Shaping a minibinder against a rhodanese domain

A phenylalanine on one helix is the most distinctive residue of this site, a greasy ring on a surface otherwise rich in glutamates, lysines and arginines. It belongs to the target, a rhodanese domain-containing protein from Bacteria candidate phyla. All structures and binding effects described here are model predictions, and none is an experimental finding.

Target sequence: MKPKDLKSKITNKEEFILLDVREREEFEPENTIPGAQNMPMGKVFLEAAKGNLPKDKKIITICKKGGRCEIVARELEKKGYDIEHLEGGIDAWKEEAS

Starting binder sequence: DEEELSEEELEEIIESMSAMPEALEDYLEERAREDSEEAEKAIRELRRLMKRFRRAVQNGDPAGLVEAYREFRRFLKRVFQ

Predicted structure:
Amino acid sequence: MKPKDLKSKITNKEEFILLDVREREEFEPENTIPGAQNMPMGKVFLEAAKGNLPKDKKIITICKKGGRCEIVARELEKKGYDIEHLEGGIDAWKEEAS
Amino acid sequence: DEEELSEEELEEIIESMSAMPEALEDYLEERAREDSEEAEKAIRELRRLMKRFRRAVQNGDPAGLVEAYREFRRFLKRVFQ
Repeated sequence: MKPKDLKSKITNKEEFILLDVREREEFEPENTIPGAQNMPMGKVFLEAAKGNLPKDKKIITICKKGGRCEIVARELEKKGYDIEHLEGGIDAWKEEAS
Repeated sequence: DEEELSEEELEEIIESMSAMPEALEDYLEERAREDSEEAEKAIRELRRLMKRFRRAVQNGDPAGLVEAYREFRRFLKRVFQ
């Protein structure tokens, strides 16, 4: 999805899980999208394999420029998750959210 | 209680690094078909990294596992952003 689509979901108070898949040392509350949880890429795959991620809720993945979160979203979509990545990542979000 | 890393932490590293290589390689191979040289370089780097990782697992080498994991995390950040 594009930054405008995510902005609309937040404005409309839609229910979804927002995962920041960057490594822990990259993550700060001020440098992500409000409401995001940090779950590094490898941890996401691990939790999915354990059955610890919901398949009945929308998941949106974010990272810096969209590469890492795209890979996560593509792989989990193959496993039946309702999941999308944020195109252009946090950097594109910051350009749109003004 | 942390000495170097707990046995649980080492197992998480092994599982994490084992779960990703196929997906990463597939993604890079798609990129190589469109814009080849940088993607092929990344594939070779990933394969070298995974070879060191597998050797560390086979040898029961905790320090080697941690080092491979650190390199892998830097690789992810640099290559995929």

The 81-residue binder began with its first helix against the target's M41, G42, F45, L46 and I71. Its third helix faced the target's acidic E23, E25 and E26, and its tail reached the target's K64, K65 and R68. Every replacement was made in the binder, and each mutant was built on and compared with the current lead, initially the starting design.

The first mutant was L24D+R73E+K77Q+F80V. L24 had touched target I71, F80 target R68 and I71, and K77 target E26, while R73 formed salt bridges with target E23 and E25. Under this variant, interaction was predicted to be strongly disfavoured. No reliable pose emerged, so new contacts were unknown. Putting acids against both a hydrophobic residue and an acidic patch was a plausible cause.

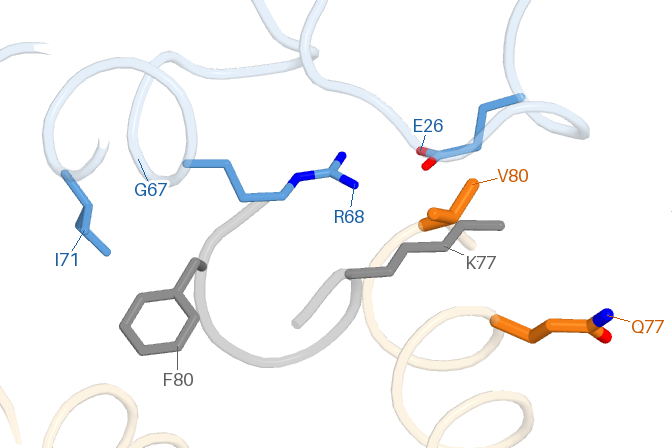
F80V and K77Q laid onto the earlier pose near target E26, R68 and I71, with old side chains gray, new ones orange and target residues blue. Dashes in these pictures mark polar contacts in a single prediction; the text counts only contacts that most of the models share.

In A23H+Y27F+R73H, the old A23 had touched target E75, Y27 had hydrogen-bonded to target E70, and R73 had paired with the acidic patch. The predicted effect on binding was detrimental. H23 gained a hydrogen bond to target E75, but F27 lacked the hydroxyl for its bond and H73 made no salt bridges. Those losses may have outweighed the gain.

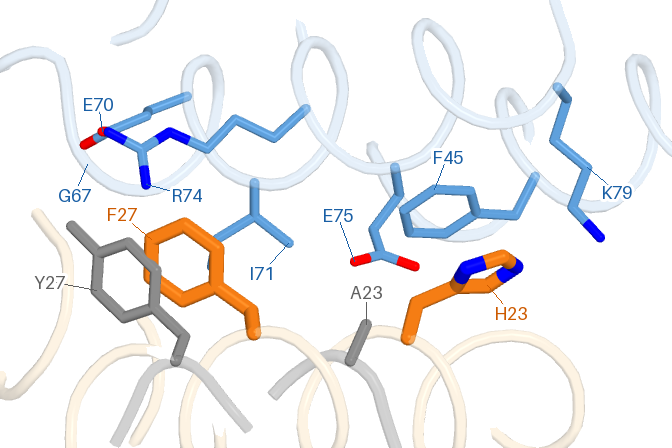
Y27F and A23H near target F45, E70, I71, R74 and E75.

Next came A19L+D26R+E30R+K77I. A19 had grazed target F45, D26 had no lasting contact, E30 paired with target R74, and K77 touched target E26. Checked in silico, this looked like an upgrade, and it became the current lead. L19 covered target F45 and L46, R26 formed a salt bridge with target E75, and I77 lay against target E23 and E26. Added packing and the new ion pair probably offset placing R26 and R30 near the target's positive K78 and R74.

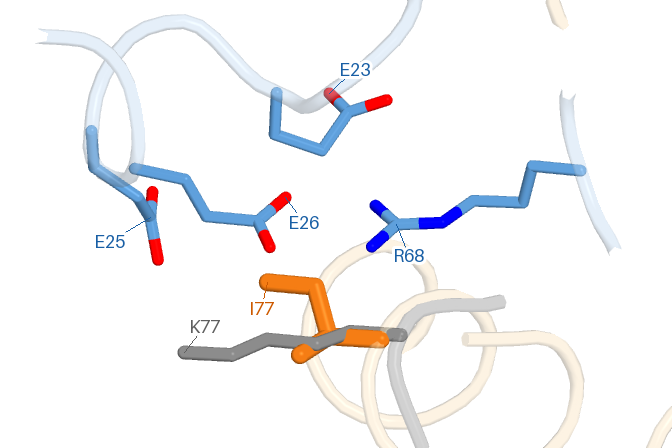
K77I beside target E23, E25, E26 and R68.

E12Q+A23V+R73Q+F80L altered the salt bridges from E12 to target K43 and R73 to target E25, along with A23 on target F45 and E75 and F80 on target R68 and I71. Interaction was predicted to be disfavoured. L80 kept its partners, but V23 left target F45 and neither glutamine could form an ion pair, which may explain the decline.

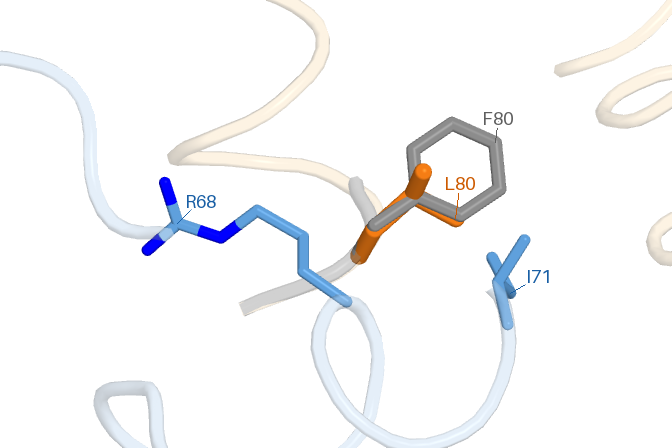
F80L beside target R68 and I71.

E12D+E15D+L19M changed three residues resting on target L46; E12 also paired with target K43, and L19 touched target F45. The computed effect on binding was detrimental. All those contacts survived, and M19 added target A49, so the contacts did not explain the result.

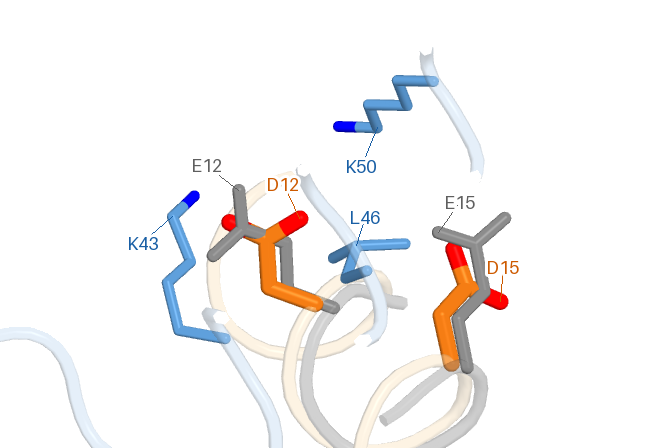
E12D and E15D near target K43, L46 and K50.

In S16P+L19A+A23V, S16 had rested on target G42, and L19 and A23 both on target F45. In silico, this looked like a downgrade. P16 kept its contact, but neither A19 nor V23 held the ring. Uncovering it probably cost hydrophobic burial, and proline may have strained the first helix.

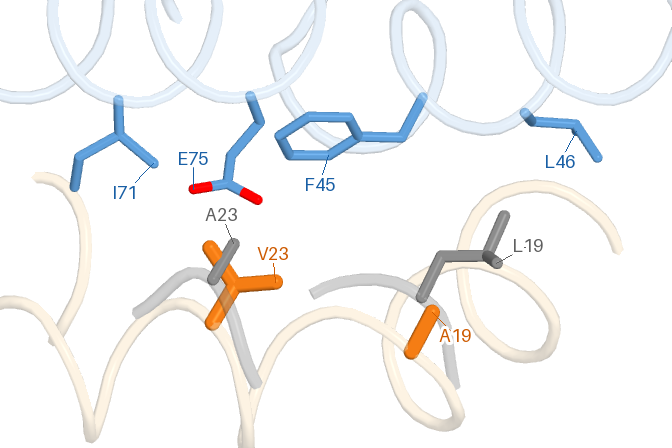
A23V and L19A near target F45, L46, I71 and E75.

S18A+M20Q+Q58R+F80I combined two positions lacking stable target contact with M20, on target M41, G42 and F45, and F80, on target R68 and I71. Interaction was predicted to be favoured, making this the current lead. Q20 stayed on target G42 and F45, I80 settled against target G67 and R68, and binder L76 regained target M41. The smaller, branched isoleucine may have seated the tail better, though its share was not isolated.

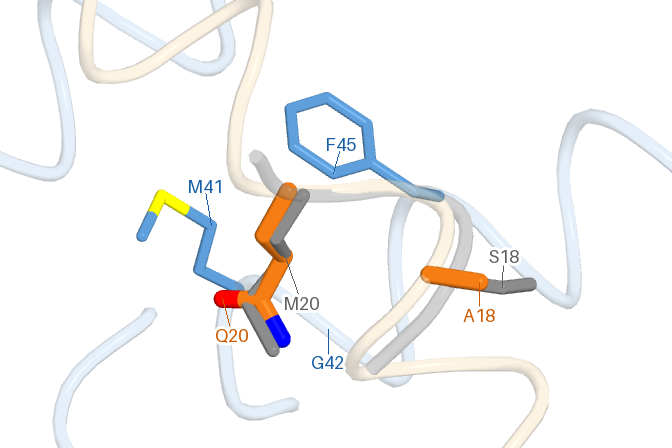
M20Q and S18A near target M41, G42 and F45.

Before R26M+Y69I+R73K+I77V, R26 had paired with target E75, Y69 had brushed target E23, R73 had paired with target E25, and I77 had spanned the acidic patch. The modelled effect on binding was detrimental. K73 bridged to target E23 and E25, but M26 lost its ion pair, I69 had no stable contact, and V77 reached only target E26. The losses at 26 and 77 seemed the likeliest causes.

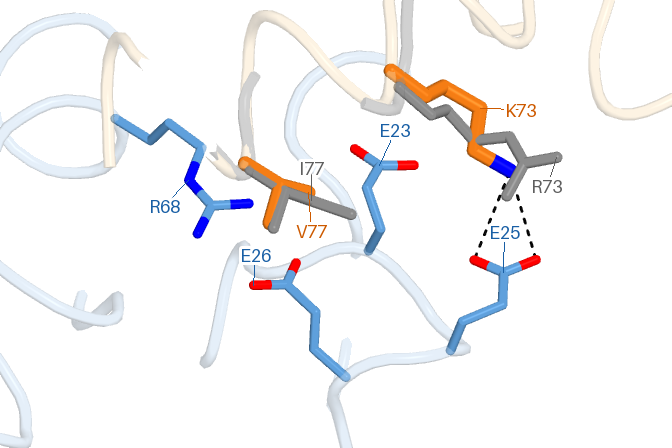
I77V and R73K beside target E23, E25, E26 and R68.

In P21L+L24V+I43L, only L24 had held a target residue, M41. The computed result looked like an upgrade, and this became the current lead. V24 merely grazed target M41 and I71, while binder Q20 gained target M41, R73 added a bridge to target E23, and E12 switched from target K43 to K50. With L21 and L43 still off the interface, the benefit may have been indirect, perhaps a more regular helix without proline.

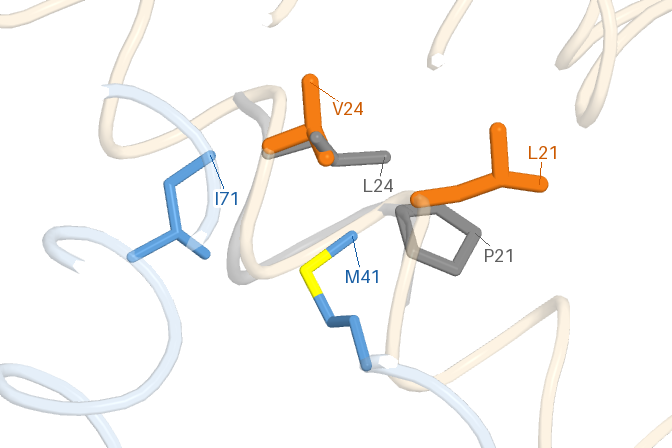
L24V and P21L near target M41 and I71.

E12Q+Q20V+Y27F+I77Y replaced E12, paired with target K50; Q20, on target M41, G42 and F45; Y27, on target I71; and I77, on the acidic patch. Interaction was predicted to be strongly disfavoured. Q12 lost its salt bridge, V20 left target G42, and Y77 traded target E23 and E25 for K64. Backbone hydrogen bonds from the tail to target K64 and R68 also vanished, suggesting that the bulky ring displaced it.

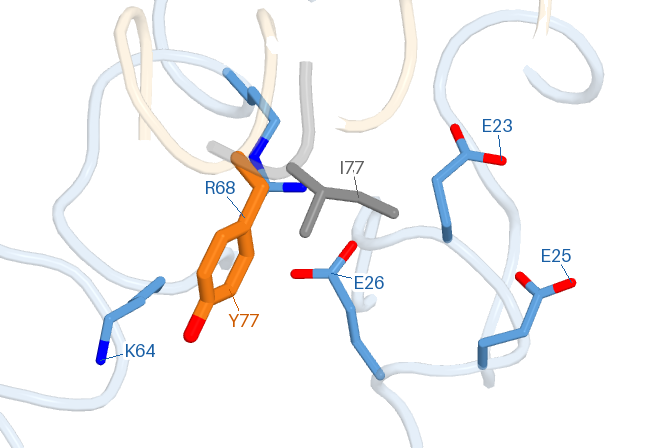
I77Y near target E23, E25, E26, K64 and R68.

In L19R+R26L+Y27D+I77V, the old residues had engaged target F45, E75, I71 and the acidic patch, respectively. The predicted effect on binding was detrimental. R19 and D27 kept their partners but put charges against hydrophobic side chains. L26 lost the salt bridge, V77 again reached only target E26, and the tail shed backbone bonds. Any of these could have contributed.

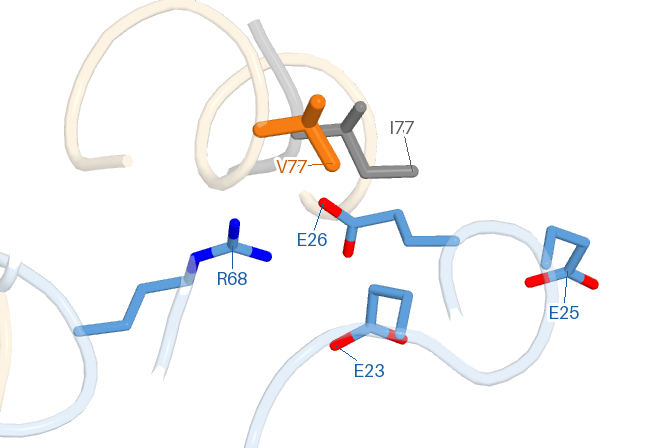
I77V beside target E23, E25, E26 and R68.

Before S16A+V24I+Y27E+I77F, S16 had touched target L46, V24 had grazed target M41 and I71, Y27 had rested on target I71, and I77 had covered the acidic patch. In silico, this looked like a large downgrade. E27 sat close to target E70, F77 retained only target E26, and binder R30 lost its bridge to target E70. Charge repulsion and a poorly fitting ring were both plausible reasons.

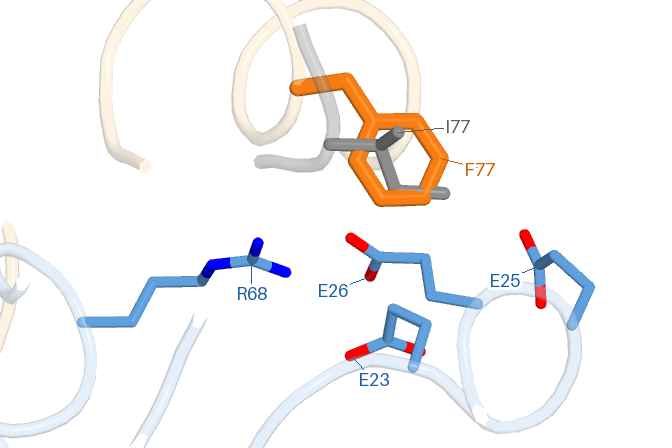
I77F beside target E23, E25, E26 and R68.

E12S+R26P+R73Y changed residues that paired with target K50, E75, and E23 and E25, respectively. Interaction was predicted to be disfavoured. Y73 hydrogen-bonded to target E25, but all those salt bridges disappeared and P26 had no lasting contact. Lost charge pairing and a proline within a helix probably both mattered.

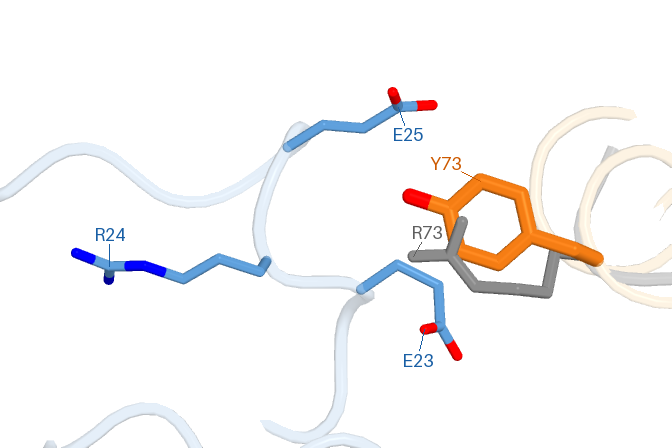
R73Y beside target E23, R24 and E25.

In E12D+S16A+Y27F+Q81M, the first three had engaged target K50, L46 and I71, while Q81 made backbone hydrogen bonds with target K64 and K65. The computed effect on binding was detrimental. Those first contacts persisted, M81 bonded instead to target K65 and G67, and binder L76 left target R68. A shifted tail was a possible cause, though the contacts offered no clear answer.

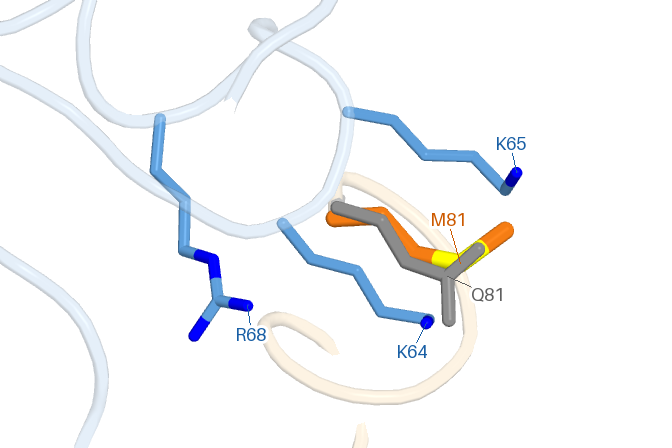
Q81M near target K64, K65 and R68.

S16Q+Q20H+R73N+I80L altered S16 on target L46, Q20 on target M41, G42 and F45, R73 on the acidic patch, and I80 on target G67 and R68. The modelled result looked like a large downgrade. H20 gained a hydrogen bond to target G42, but N73 made no salt bridges, L80 lost the backbone bond to target R68, and binder L76 left target M41 and R68. The binder's C-terminal end had probably loosened.

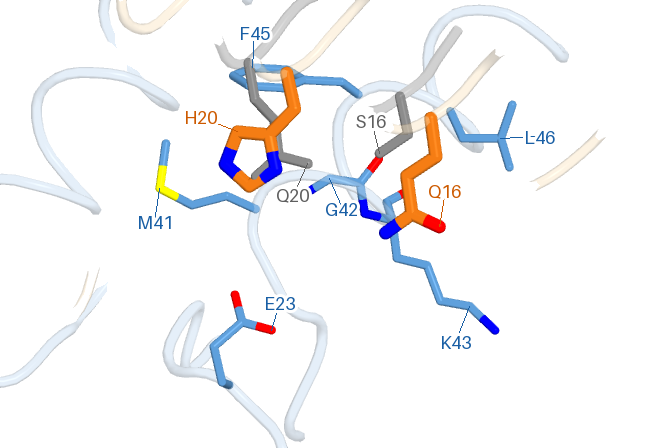
Q20H and S16Q near target M41, G42, F45 and L46.

Of the positions in E12D+D35G+R52Q, only E12 had engaged the target, through K50. Interaction was predicted to be essentially unaffected, and the current lead stayed. D12 rested on target L46 without the salt bridge, while G35 and Q52 remained off the interface. That ion pair therefore seemed dispensable, a caution against blaming position 12 in other mutants.

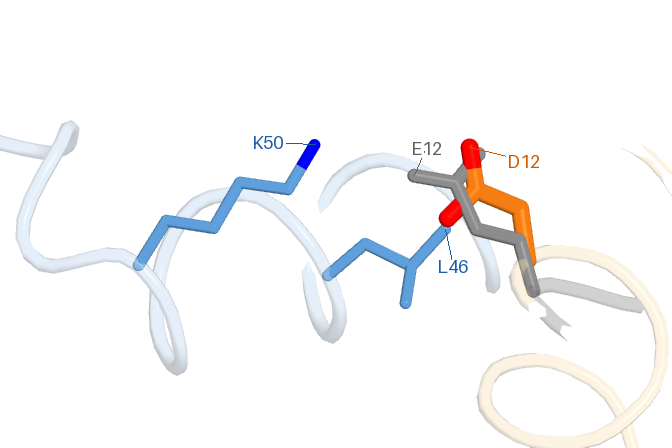
E12D near target L46 and K50.

Before E12W+L19K+Q20G+R73E, E12 had paired with target K50, L19 and Q20 had both touched target F45, and R73 had bridged to target E23 and E25. The predicted effect on binding was strongly detrimental. W12 lay on target K43 and L46 and K19 on target F45 and L46, but G20 only grazed its partners and E73 faced like charges. Repulsion and lost packing were the likely reasons.

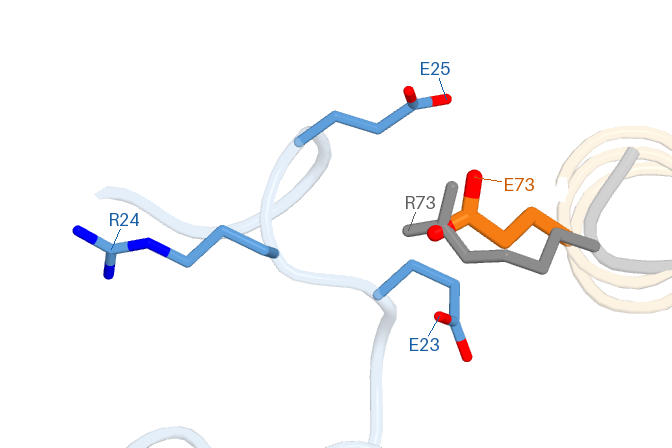
R73E beside target E23, R24 and E25.

In E12N+E71D+I77R+Q81P, E12 had paired with target K50, E71 had no stable contact, I77 had spanned the acidic patch, and Q81 had bonded to target K64 and K65. In silico, this looked like a downgrade. R77 touched only target E26, forming no salt bridge, and P81 exchanged its backbone bonds for one with target G67. At 77, shape apparently counted for more than charge.

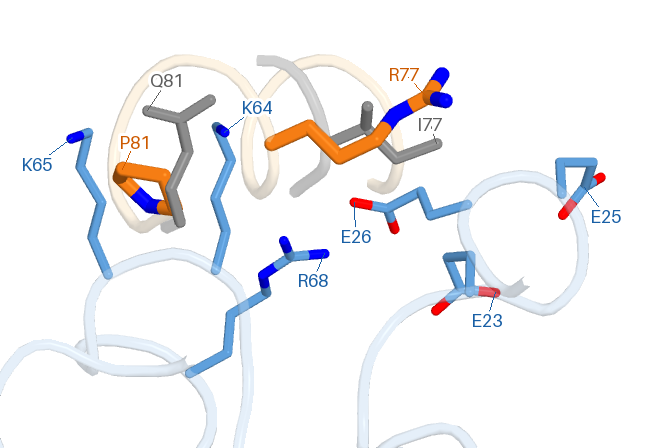
Q81P and I77R near target E23, E25, E26, K64 and K65.

E12L+R73Y+Q81K replaced the partners of target K50, of the acidic patch, and of target K64 and K65. Interaction was predicted to be disfavoured. L12 made only glancing contacts, Y73 again substituted a hydrogen bond for salt bridges, and K81 kept its backbone bonds but brought positive charge beside the target's lysines. Either charge change at 73 or 81 might have been responsible.

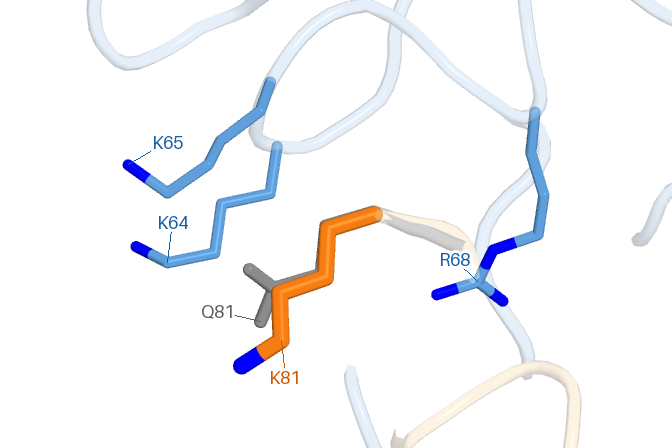
Q81K near target K64, K65 and R68.

The best design overall carried A19L+D26R+E30R+K77I, then S18A+M20Q+Q58R+F80I, then P21L+L24V+I43L. It was predicted to bind far better than the start, with a confidently modelled interface.

Final binder sequence: DEEELSEEELEEIIESMALQLEAVERYLERRAREDSEEAEKALRELRRLMKRFRRAVRNGDPAGLVEAYREFRRFLIRVIQ

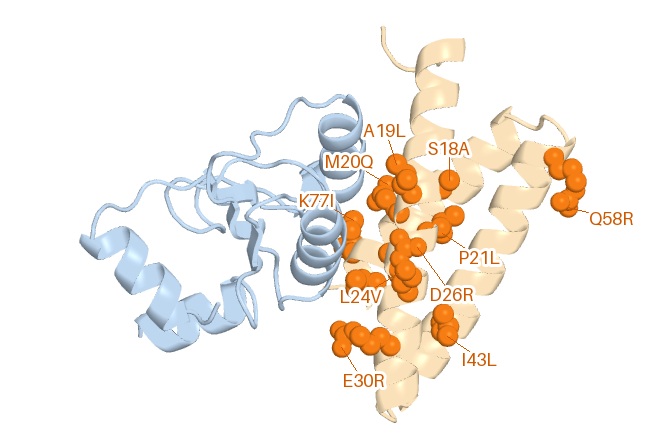
The whole final complex, with the target pale blue, the binder pale orange and side chains that differ from the start as orange spheres.

Because replacements always came in groups, the preferences at single positions remained inferences. On the first helix, the predictions favoured covering target F45 with leucine at binder position 19, glutamine at 20 and a small alanine at 23. They also favoured tyrosine at 27 on target I71, and arginines at 26 and 30 paired with target E75 and E70. The salt bridge from binder E12 appeared optional.

At the other end, the predictions favoured arginine at binder position 73 against target E23 and E25, with L76 resting on target M41 and R68. Isoleucine suited 77, where it spanned the acidic patch, and 80, beside target G67 and R68, while glutamine at 81 kept backbone bonds to target K64 and K65. The features to avoid, by these predictions, were acids at 27 or 73, aromatic or undersized side chains at 77, glycine at 20, prolines within the first helix, and changes that pulled the tail from its backbone hydrogen bonds.